A binder for this site on a DUF6916 domain-containing protein from Sphingomonas has to satisfy a chemically mixed surface. Hydrophobic side chains on the strands lie beside loops that present prolines, charged residues and exposed backbone, so the binder must cover nonpolar patches without leaving polar groups short of partners. All structures and changes in binding described here come from prediction, not experiment.

The target sequence is: MTDTQPLPRQIKIEEFLPLVDKTFEVHCDPRNVHLTLIKAIPGRQRAFDDRPPFTLIFHSTPDILLVDGLYVMKSAGFGPDSIFIAPTVAAPGAAPGYYYQAVFN

The starting binder, a 77-residue minibinder, is: SRLRPSGSELLQALWYIINRPPDVSPSMVESLARRYSADEILSAMLSLLEKNRDRFSPEEFERKRRGIIDFYRRYLA

Co-folded model of the target and the binder:
Amino acid sequence: MTDTQPLPRQIKIEEFLPLVDKTFEVHCDPRNVHLTLIKAIPGRQRAFDDRPPFTLIFHSTPDILLVDGLYVMKSAGFGPDSIFIAPTVAAPGAAPGYYYQAVFN
Amino acid sequence: SRLRPSGSELLQALWYIINRPPDVSPSMVESLARRYSADEILSAMLSLLEKNRDRFSPEEFERKRRGIIDFYRRYLA
Repeated sequence: MTDTQPLPRQIKIEEFLPLVDKTFEVHCDPRNVHLTLIKAIPGRQRAFDDRPPFTLIFHSTPDILLVDGLYVMKSAGFGPDSIFIAPTVAAPGAAPGYYYQAVFN
Repeated sequence: SRLRPSGSELLQALWYIINRPPDVSPSMVESLARRYSADEILSAMLSLLEKNRDRFSPEEFERKRRGIIDFYRRYLA
């Protein structure tokens, strides 16, 4: 039980497109927080890869700082599912707070 | 205040890598490599797969074992 986990499902960009500008609940220690999905960006198609790659950009208010990691996240119609996010550089002129990317290769 | 994933992040990340190699991101690998040695990661992945041998056919198990070796060579060695 403790060493056995459900097999991860394949996650596609189409699941996120309707959720741009919506909040995601992120399961964290010591408390759950919310991030806003601000972009879902299609990447370049790789040879042999059936799922097109994509990148998600999330934003948090300045009081919320996450270390990189695999977080359980959910929103209306999405999850709970595990998404790996890591801090990224804010775009010029971006709103205050922290920015995170999830890269699906 | 810094926040981190709830639960066992290492085992969850390794299980993700074992079962979804095409989805592995460079930033996930970099995060693991900052915290664990390449040999620790390899040993943990092989042990985790072995503990779950009964969930896979012999052919599927061998494919996953080879995938772990390929991941190590590509990203950690």

The binder's N-terminal loop runs along target residues 28 to 30 and 65 to 71, making backbone hydrogen bonds. Its first helix meets the target's N-terminal loop, and its second lies over target Phe84 and Asp68. Each design is made from, and compared with, the best one so far, which I call the parent.

The first design carries R20A, and predicted binding is unchanged. Binder Arg20, in the loop after the first helix, lies against target Pro8, Arg9 and Gln10 and hydrogen bonds to the Arg9 backbone. Alanine keeps none of this, and binder Arg55 also loses touch with target Thr4. The arginine's contacts look substantial but apparently contribute little net energy, perhaps because ordering a long, flexible side chain has its own cost. The parent stays.

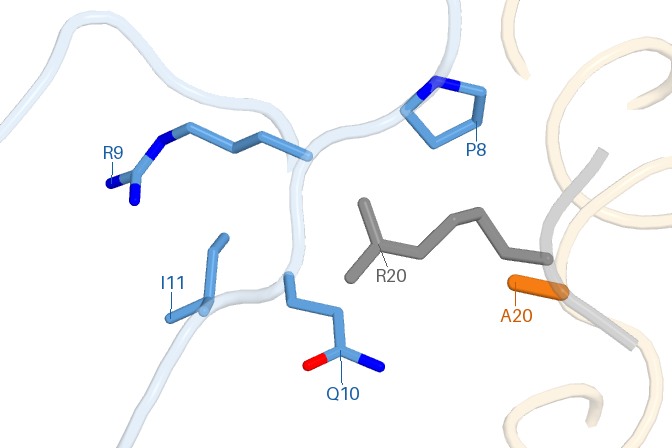
R20A beside target Pro8, Arg9, Gln10 and Ile11, with the old side chain in gray, the new one in orange and target residues in blue. Throughout, dashed lines are the polar contacts of just the one model drawn; the text follows the consensus of the predictions, so the two can differ.

P22L, in the same loop, is predicted to be tolerated, with no gain. Binder Pro22 only grazes target Arg51 and Asn105, and leucine finds no lasting partner. Extra hydrophobic surface presumably has nothing to cover here, and proline is retained.

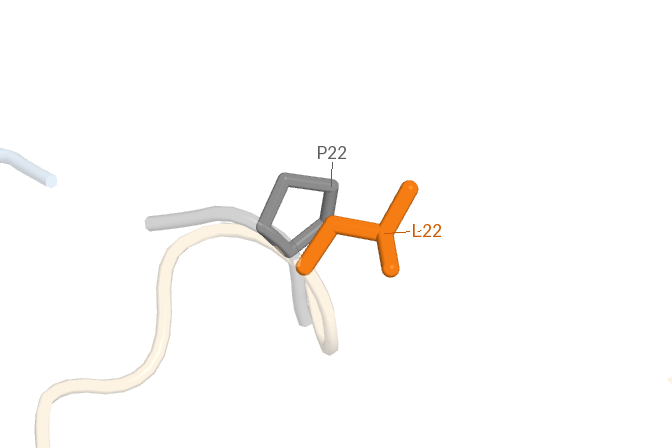
P22L, with no target residue near enough to be drawn.

With R2E, predicted binding again stays level. Binder Arg2, near the start of the chain, rests against target Leu65 and Val67, and glutamate does the same. Since reversing the charge makes no difference, the contact probably uses the aliphatic stem that both side chains share. The mutation is not kept.

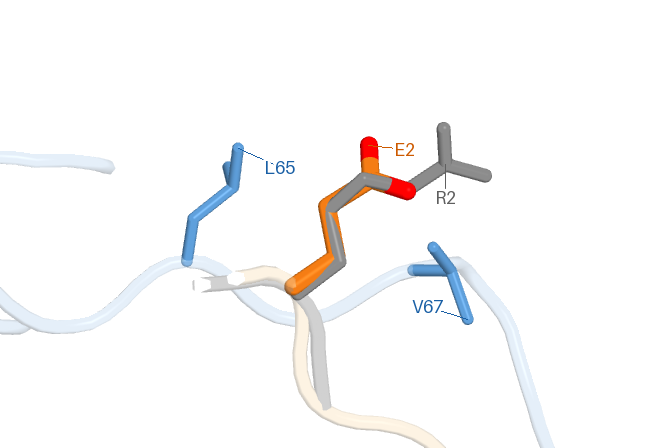
R2E with target Leu65 and Val67.

S25D is predicted to be harmless but no help. Binder Ser25, in the loop leading into the second helix, contacts target Val103. Aspartate gives that up and merely brushes target Phe84. A carboxylate has little to gain from either nonpolar neighbour, and the serine contact seems too modest to be missed. The parent is unchanged.

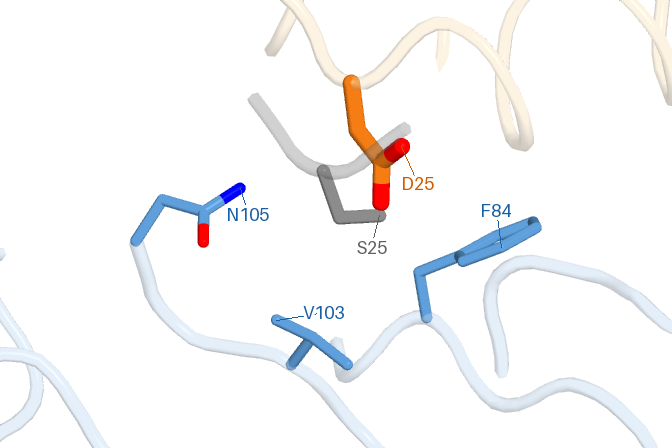
S25D with target Phe84, Val103 and Asn105.

At the same position, S25T is expected to enhance affinity. Threonine meets target Val103 just as serine does, so the partner is the same. The likely difference is the added methyl group, which offers the valine more nonpolar surface while preserving the hydroxyl, something aspartate cannot do. This design becomes the parent.

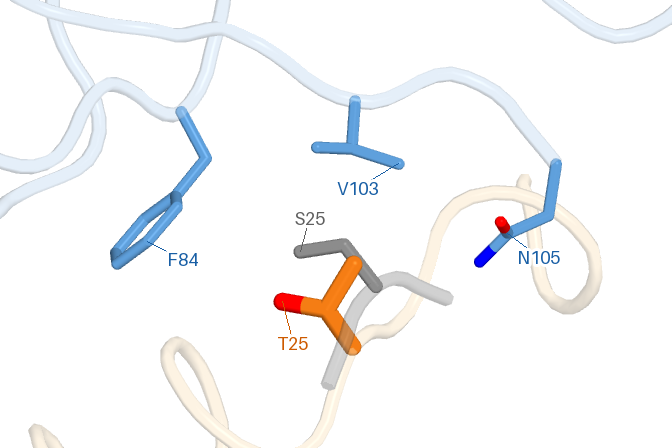
S25T with target Phe84, Val103 and Asn105.

Y16F leaves predicted binding where it was. In this parent, binder Tyr16 on the first helix leans on target Leu70, whereas phenylalanine sits against target Pro8. One nonpolar contact is exchanged for another, apparently at even value, and tyrosine stays.

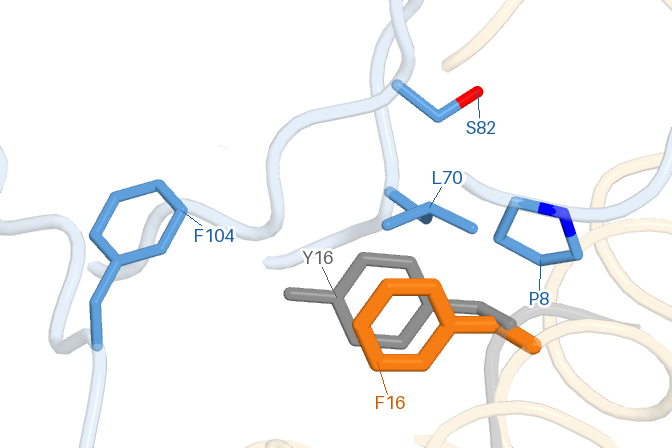
Y16F with target Pro8, Leu70, Ser82 and Phe104.

The A13L/S37P design is expected to be a much stronger binder. Binder Ala13, on the first helix, scarcely reaches target Leu70, but leucine lies against both Leu70 and Phe84. Binder position 37, in a loop, makes no lasting target contact as either serine or proline. The surroundings adjust too. Binder Ser6 gains a hydrogen bond to the backbone of target His27, and binder Glu9 now contacts target Leu70 and hydrogen bonds to its backbone. Meanwhile binder Tyr16 leaves Leu70, and binder Trp15 loses its bond to the target Gln5 backbone. Filling the space between two hydrophobic residues is the obvious explanation, but proline could help by stiffening its loop, and the two mutations are not tested separately. Both pass into the new parent.

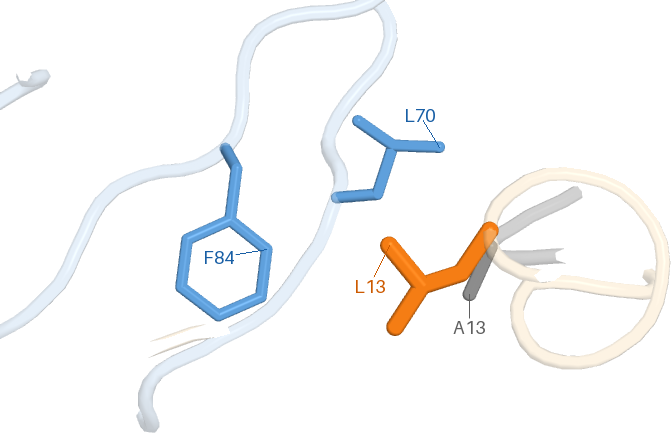
A13L with target Leu70 and Phe84.

R34M/R55I reduces predicted binding. Binder Arg34, on the second helix, forms a salt bridge with target Asp68; methionine makes no stable contact, and the hydrogen bond from binder Ser31 to Asp68 goes as well. On the third helix, binder Arg55 trades its hydrogen bond to the target Gln5 backbone for isoleucine contacts with target Thr4 and Leu7. Binder Asn52 takes over the bond to Gln5, while binder Arg20 slips off target Gln10. I suspect the abandoned aspartate, since the other change is partly compensated, but this pair alone cannot settle that. Neither mutation is kept.

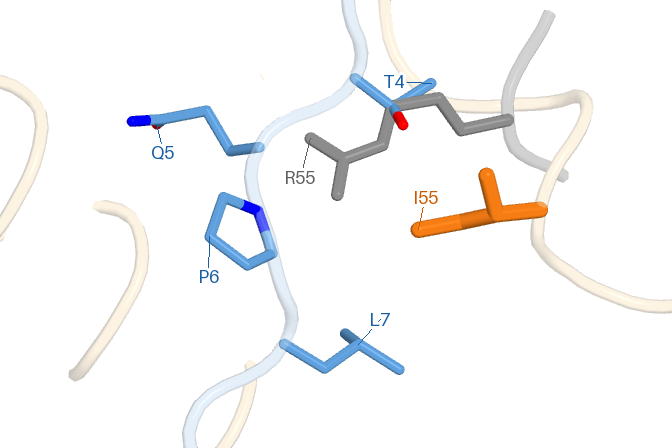
R55I with target Thr4, Gln5, Pro6 and Leu7.

Q12N is predicted to be neutral. Binder Gln12, on the first helix, lies at the fringe of target Gln5, Leu70, Val72 and Ser82, and the shorter asparagine hydrogen bonds to Gln5. A bond between polar groups that water can already satisfy often yields little, which may be the case here. Glutamine remains.

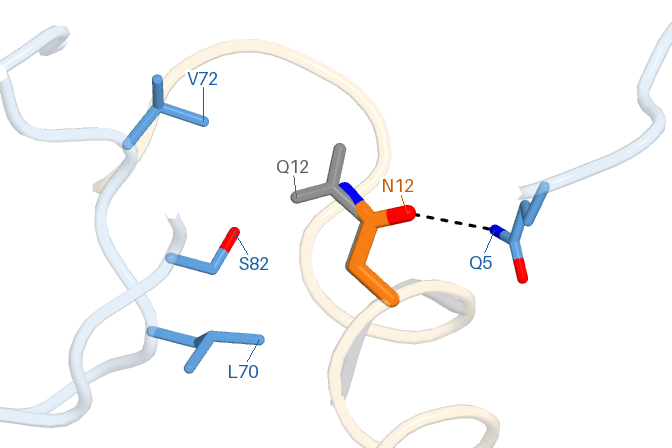
Q12N with target Gln5, Leu70, Val72 and Ser82.

Y16F now returns in the parent containing Leu13 and Pro37, and predicted binding is improved. Both tyrosine and phenylalanine lie against target Pro8, and elsewhere binder Arg55 picks up a contact with target Thr4. Those contacts do not fully explain the gain. One possibility is that, with the ring already facing Pro8, losing the hydroxyl no longer means giving up Leu70. A mutation that is neutral in one background can thus matter in another, and this design becomes the parent.

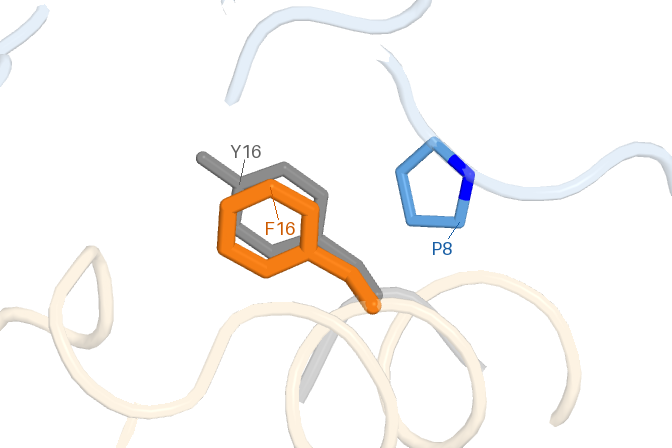
Y16F with target Pro8.

E9W is predicted to be severely damaging. Binder Glu9, early in the first helix, both rests against target Leu70 and hydrogen bonds to its backbone. Tryptophan holds no contact, and the whole binder shifts. Binder Pro5 loses target Leu70 and binder Ser6 loses its bonds to target His27. New contacts, from binder Leu3 to target Val33, binder Leu11 to target Gln5 and binder Gln12 to target Phe84, do not compensate. The indole cannot replace the carboxylate as an acceptor and is probably too bulky as well. Glutamate is retained.

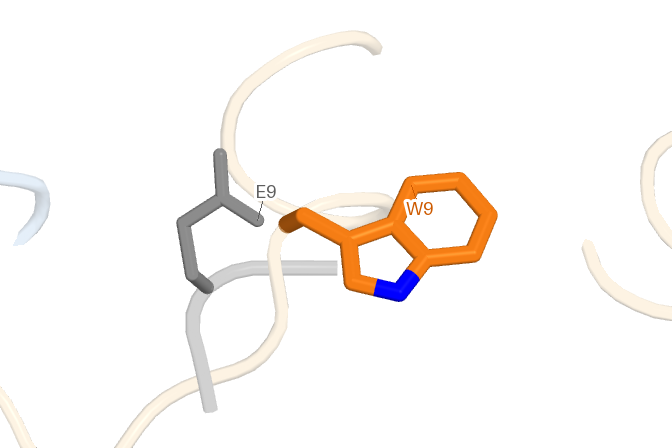
E9W, with the parent superposed on the variant's pose and no target residue near enough to be drawn.

P5I/S31V is expected to reduce affinity sharply. In the parent, binder Pro5 in the N-terminal loop nestles against target Gly69, Leu70 and Tyr71, while binder Ser31 on the second helix hydrogen bonds to target Asp68 and touches Phe84. The variant cannot be placed reliably, so there are no new contacts to read. Isoleucine removes proline's backbone restraint and valine removes a hydroxyl, and either could be responsible. Both are discarded.

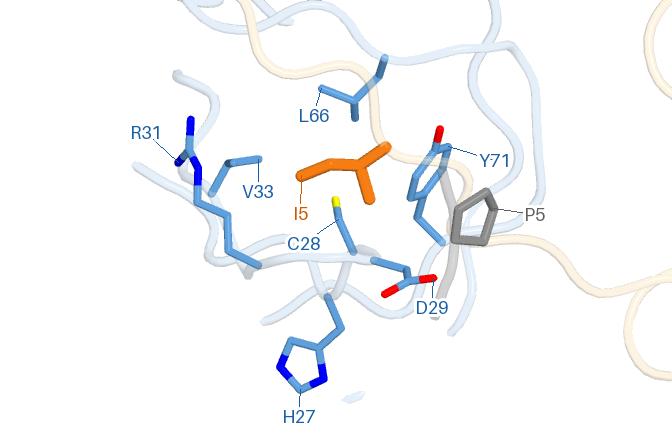
P5I, superposed on the parent's pose, with target His27, Cys28, Asp29, Arg31, Val33, Leu66 and Tyr71.

The R4E/L11Y design is expected to be a weaker binder. Binder position 4, in the N-terminal loop, keeps its backbone hydrogen bond to target Asp29, but glutamate brings a negative charge near that aspartate. On the first helix, binder Leu11 bonds through its backbone to target Gln5, whereas tyrosine only skims that residue. The backbone bond from binder Val24 to target Asn105 also disappears. Charge repulsion and a poorly accommodated ring are both plausible causes, and the parent stands.

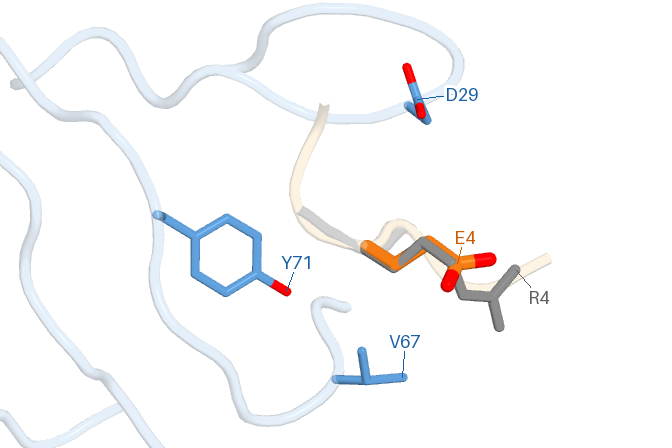
R4E with target Asp29, Val67 and Tyr71.

V24F produces a large drop in predicted binding. Binder Val24, in the loop before the second helix, engages target Asn105 through its backbone, and with phenylalanine no dependable arrangement of the complex emerges. A backbone bond might seem indifferent to the side chain, but a large ring could disturb the loop that presents it, or the binder's own core. Valine stays.

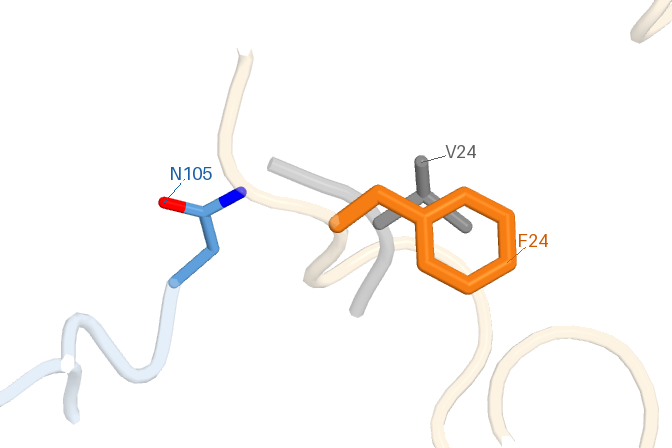
V24F, superposed on the parent's pose, with target Asn105.

L11I/L13E is predicted to be very harmful. Isoleucine at binder position 11 touches target Gln5 but lacks the backbone hydrogen bond. Glutamate at binder position 13 loses target Phe84 and hardly reaches Leu70. Binder Glu9 also lets go of Leu70, and binder Ser6 loses a hydrogen bond to target His27 while still resting against it. Binder Phe16 gains target Leu70 and binder Pro22 gains a backbone bond to target Asn105, to little avail. A charge on the hydrophobic patch is the likelier culprit, although a beta-branched residue may also strain the helix. Neither is carried forward.

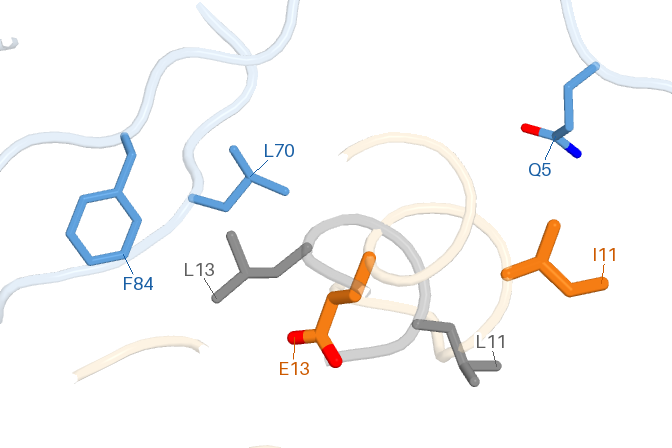
L13E and L11I with target Gln5, Leu70 and Phe84.

With S31D, predicted binding is greatly reduced. The hydrogen bond from binder Ser31 to target Asp68 and its contact with Phe84 both vanish, probably because a donor has become a carboxylate facing another carboxylate. The disturbance spreads: binder Glu9 releases target Leu70, binder Phe16 moves from target Pro8 to Leu70, and binder Arg20 approaches the like charge of target Arg51. Binder Pro22 gains a backbone bond to target Asn105, but the design is not kept.

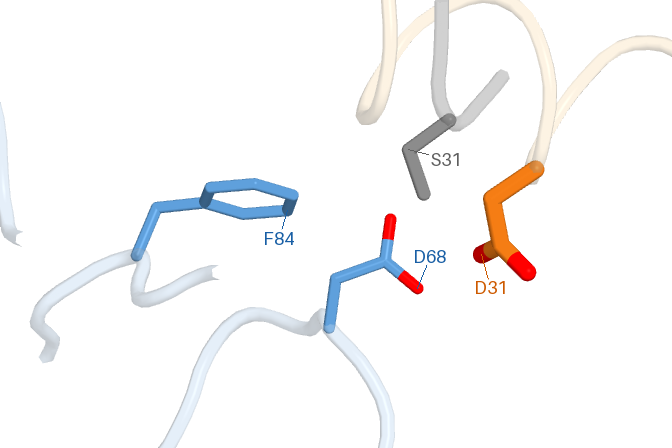
S31D with target Asp68 and Phe84.

R34Q is also predicted to be strongly damaging. Glutamine at binder position 34 makes no persistent contact in place of the salt bridge to target Asp68, and binder Arg55 loses target Thr4. Neither neutral replacement tried here, methionine or glutamine, engages the aspartate, which suggests that arginine's charge and reach both matter. The parent is retained.

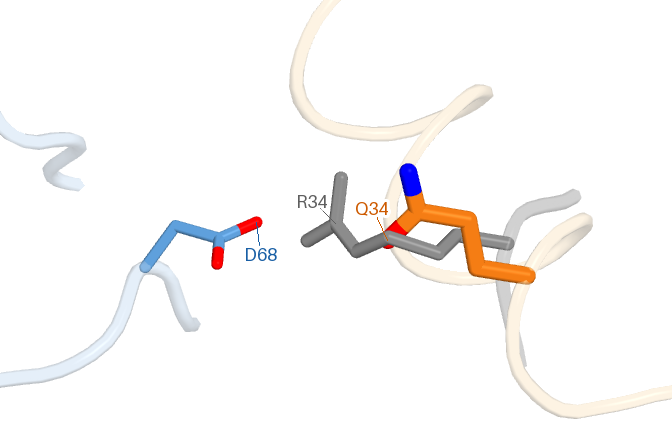
R34Q with target Asp68.

The best design overall carries A13L/Y16F/S25T/S37P. It is predicted to bind far better than the starting binder, with a confidently modelled interface.

Its sequence is: SRLRPSGSELLQLLWFIINRPPDVTPSMVESLARRYPADEILSAMLSLLEKNRDRFSPEEFERKRRGIIDFYRRYLA

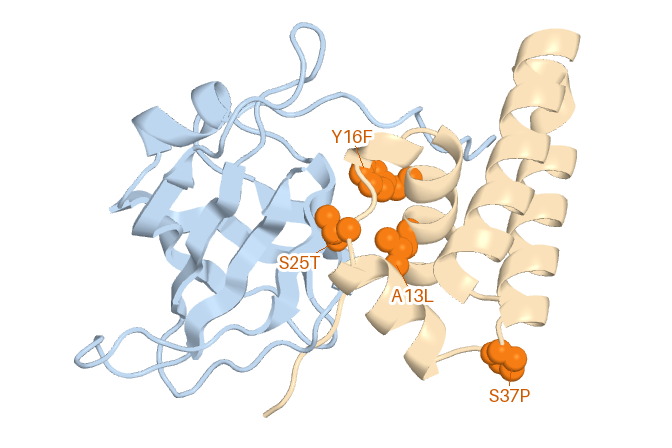
The final complex, with the target in pale blue, the binder in pale orange and side chains that differ from the start as orange spheres.

For this target, the predictions favor nonpolar cover over Leu70 and Phe84, supplied by binder Leu13, with binder Glu9 bonding to the Leu70 backbone alongside. Target Asp68 is best met by a small donor at binder position 31 and arginine at 34. Around these, phenylalanine at binder position 16 suits target Pro8 once Leu13 and Pro37 are present, and threonine at 25 suits target Val103. The binder's N-terminal loop, with Leu3, Pro5 and Ser6, supplies backbone bonds and close fit, and is best preserved along with Arg4 and Leu11, though the evidence for positions 4, 5 and 11 comes only from paired mutations. Binder positions 2, 12, 20 and 22 accept the replacements tried. The things to avoid are large aromatics at binder positions 9 and 24, a neutral residue at 34, and negative charge at 31 or, probably, 13.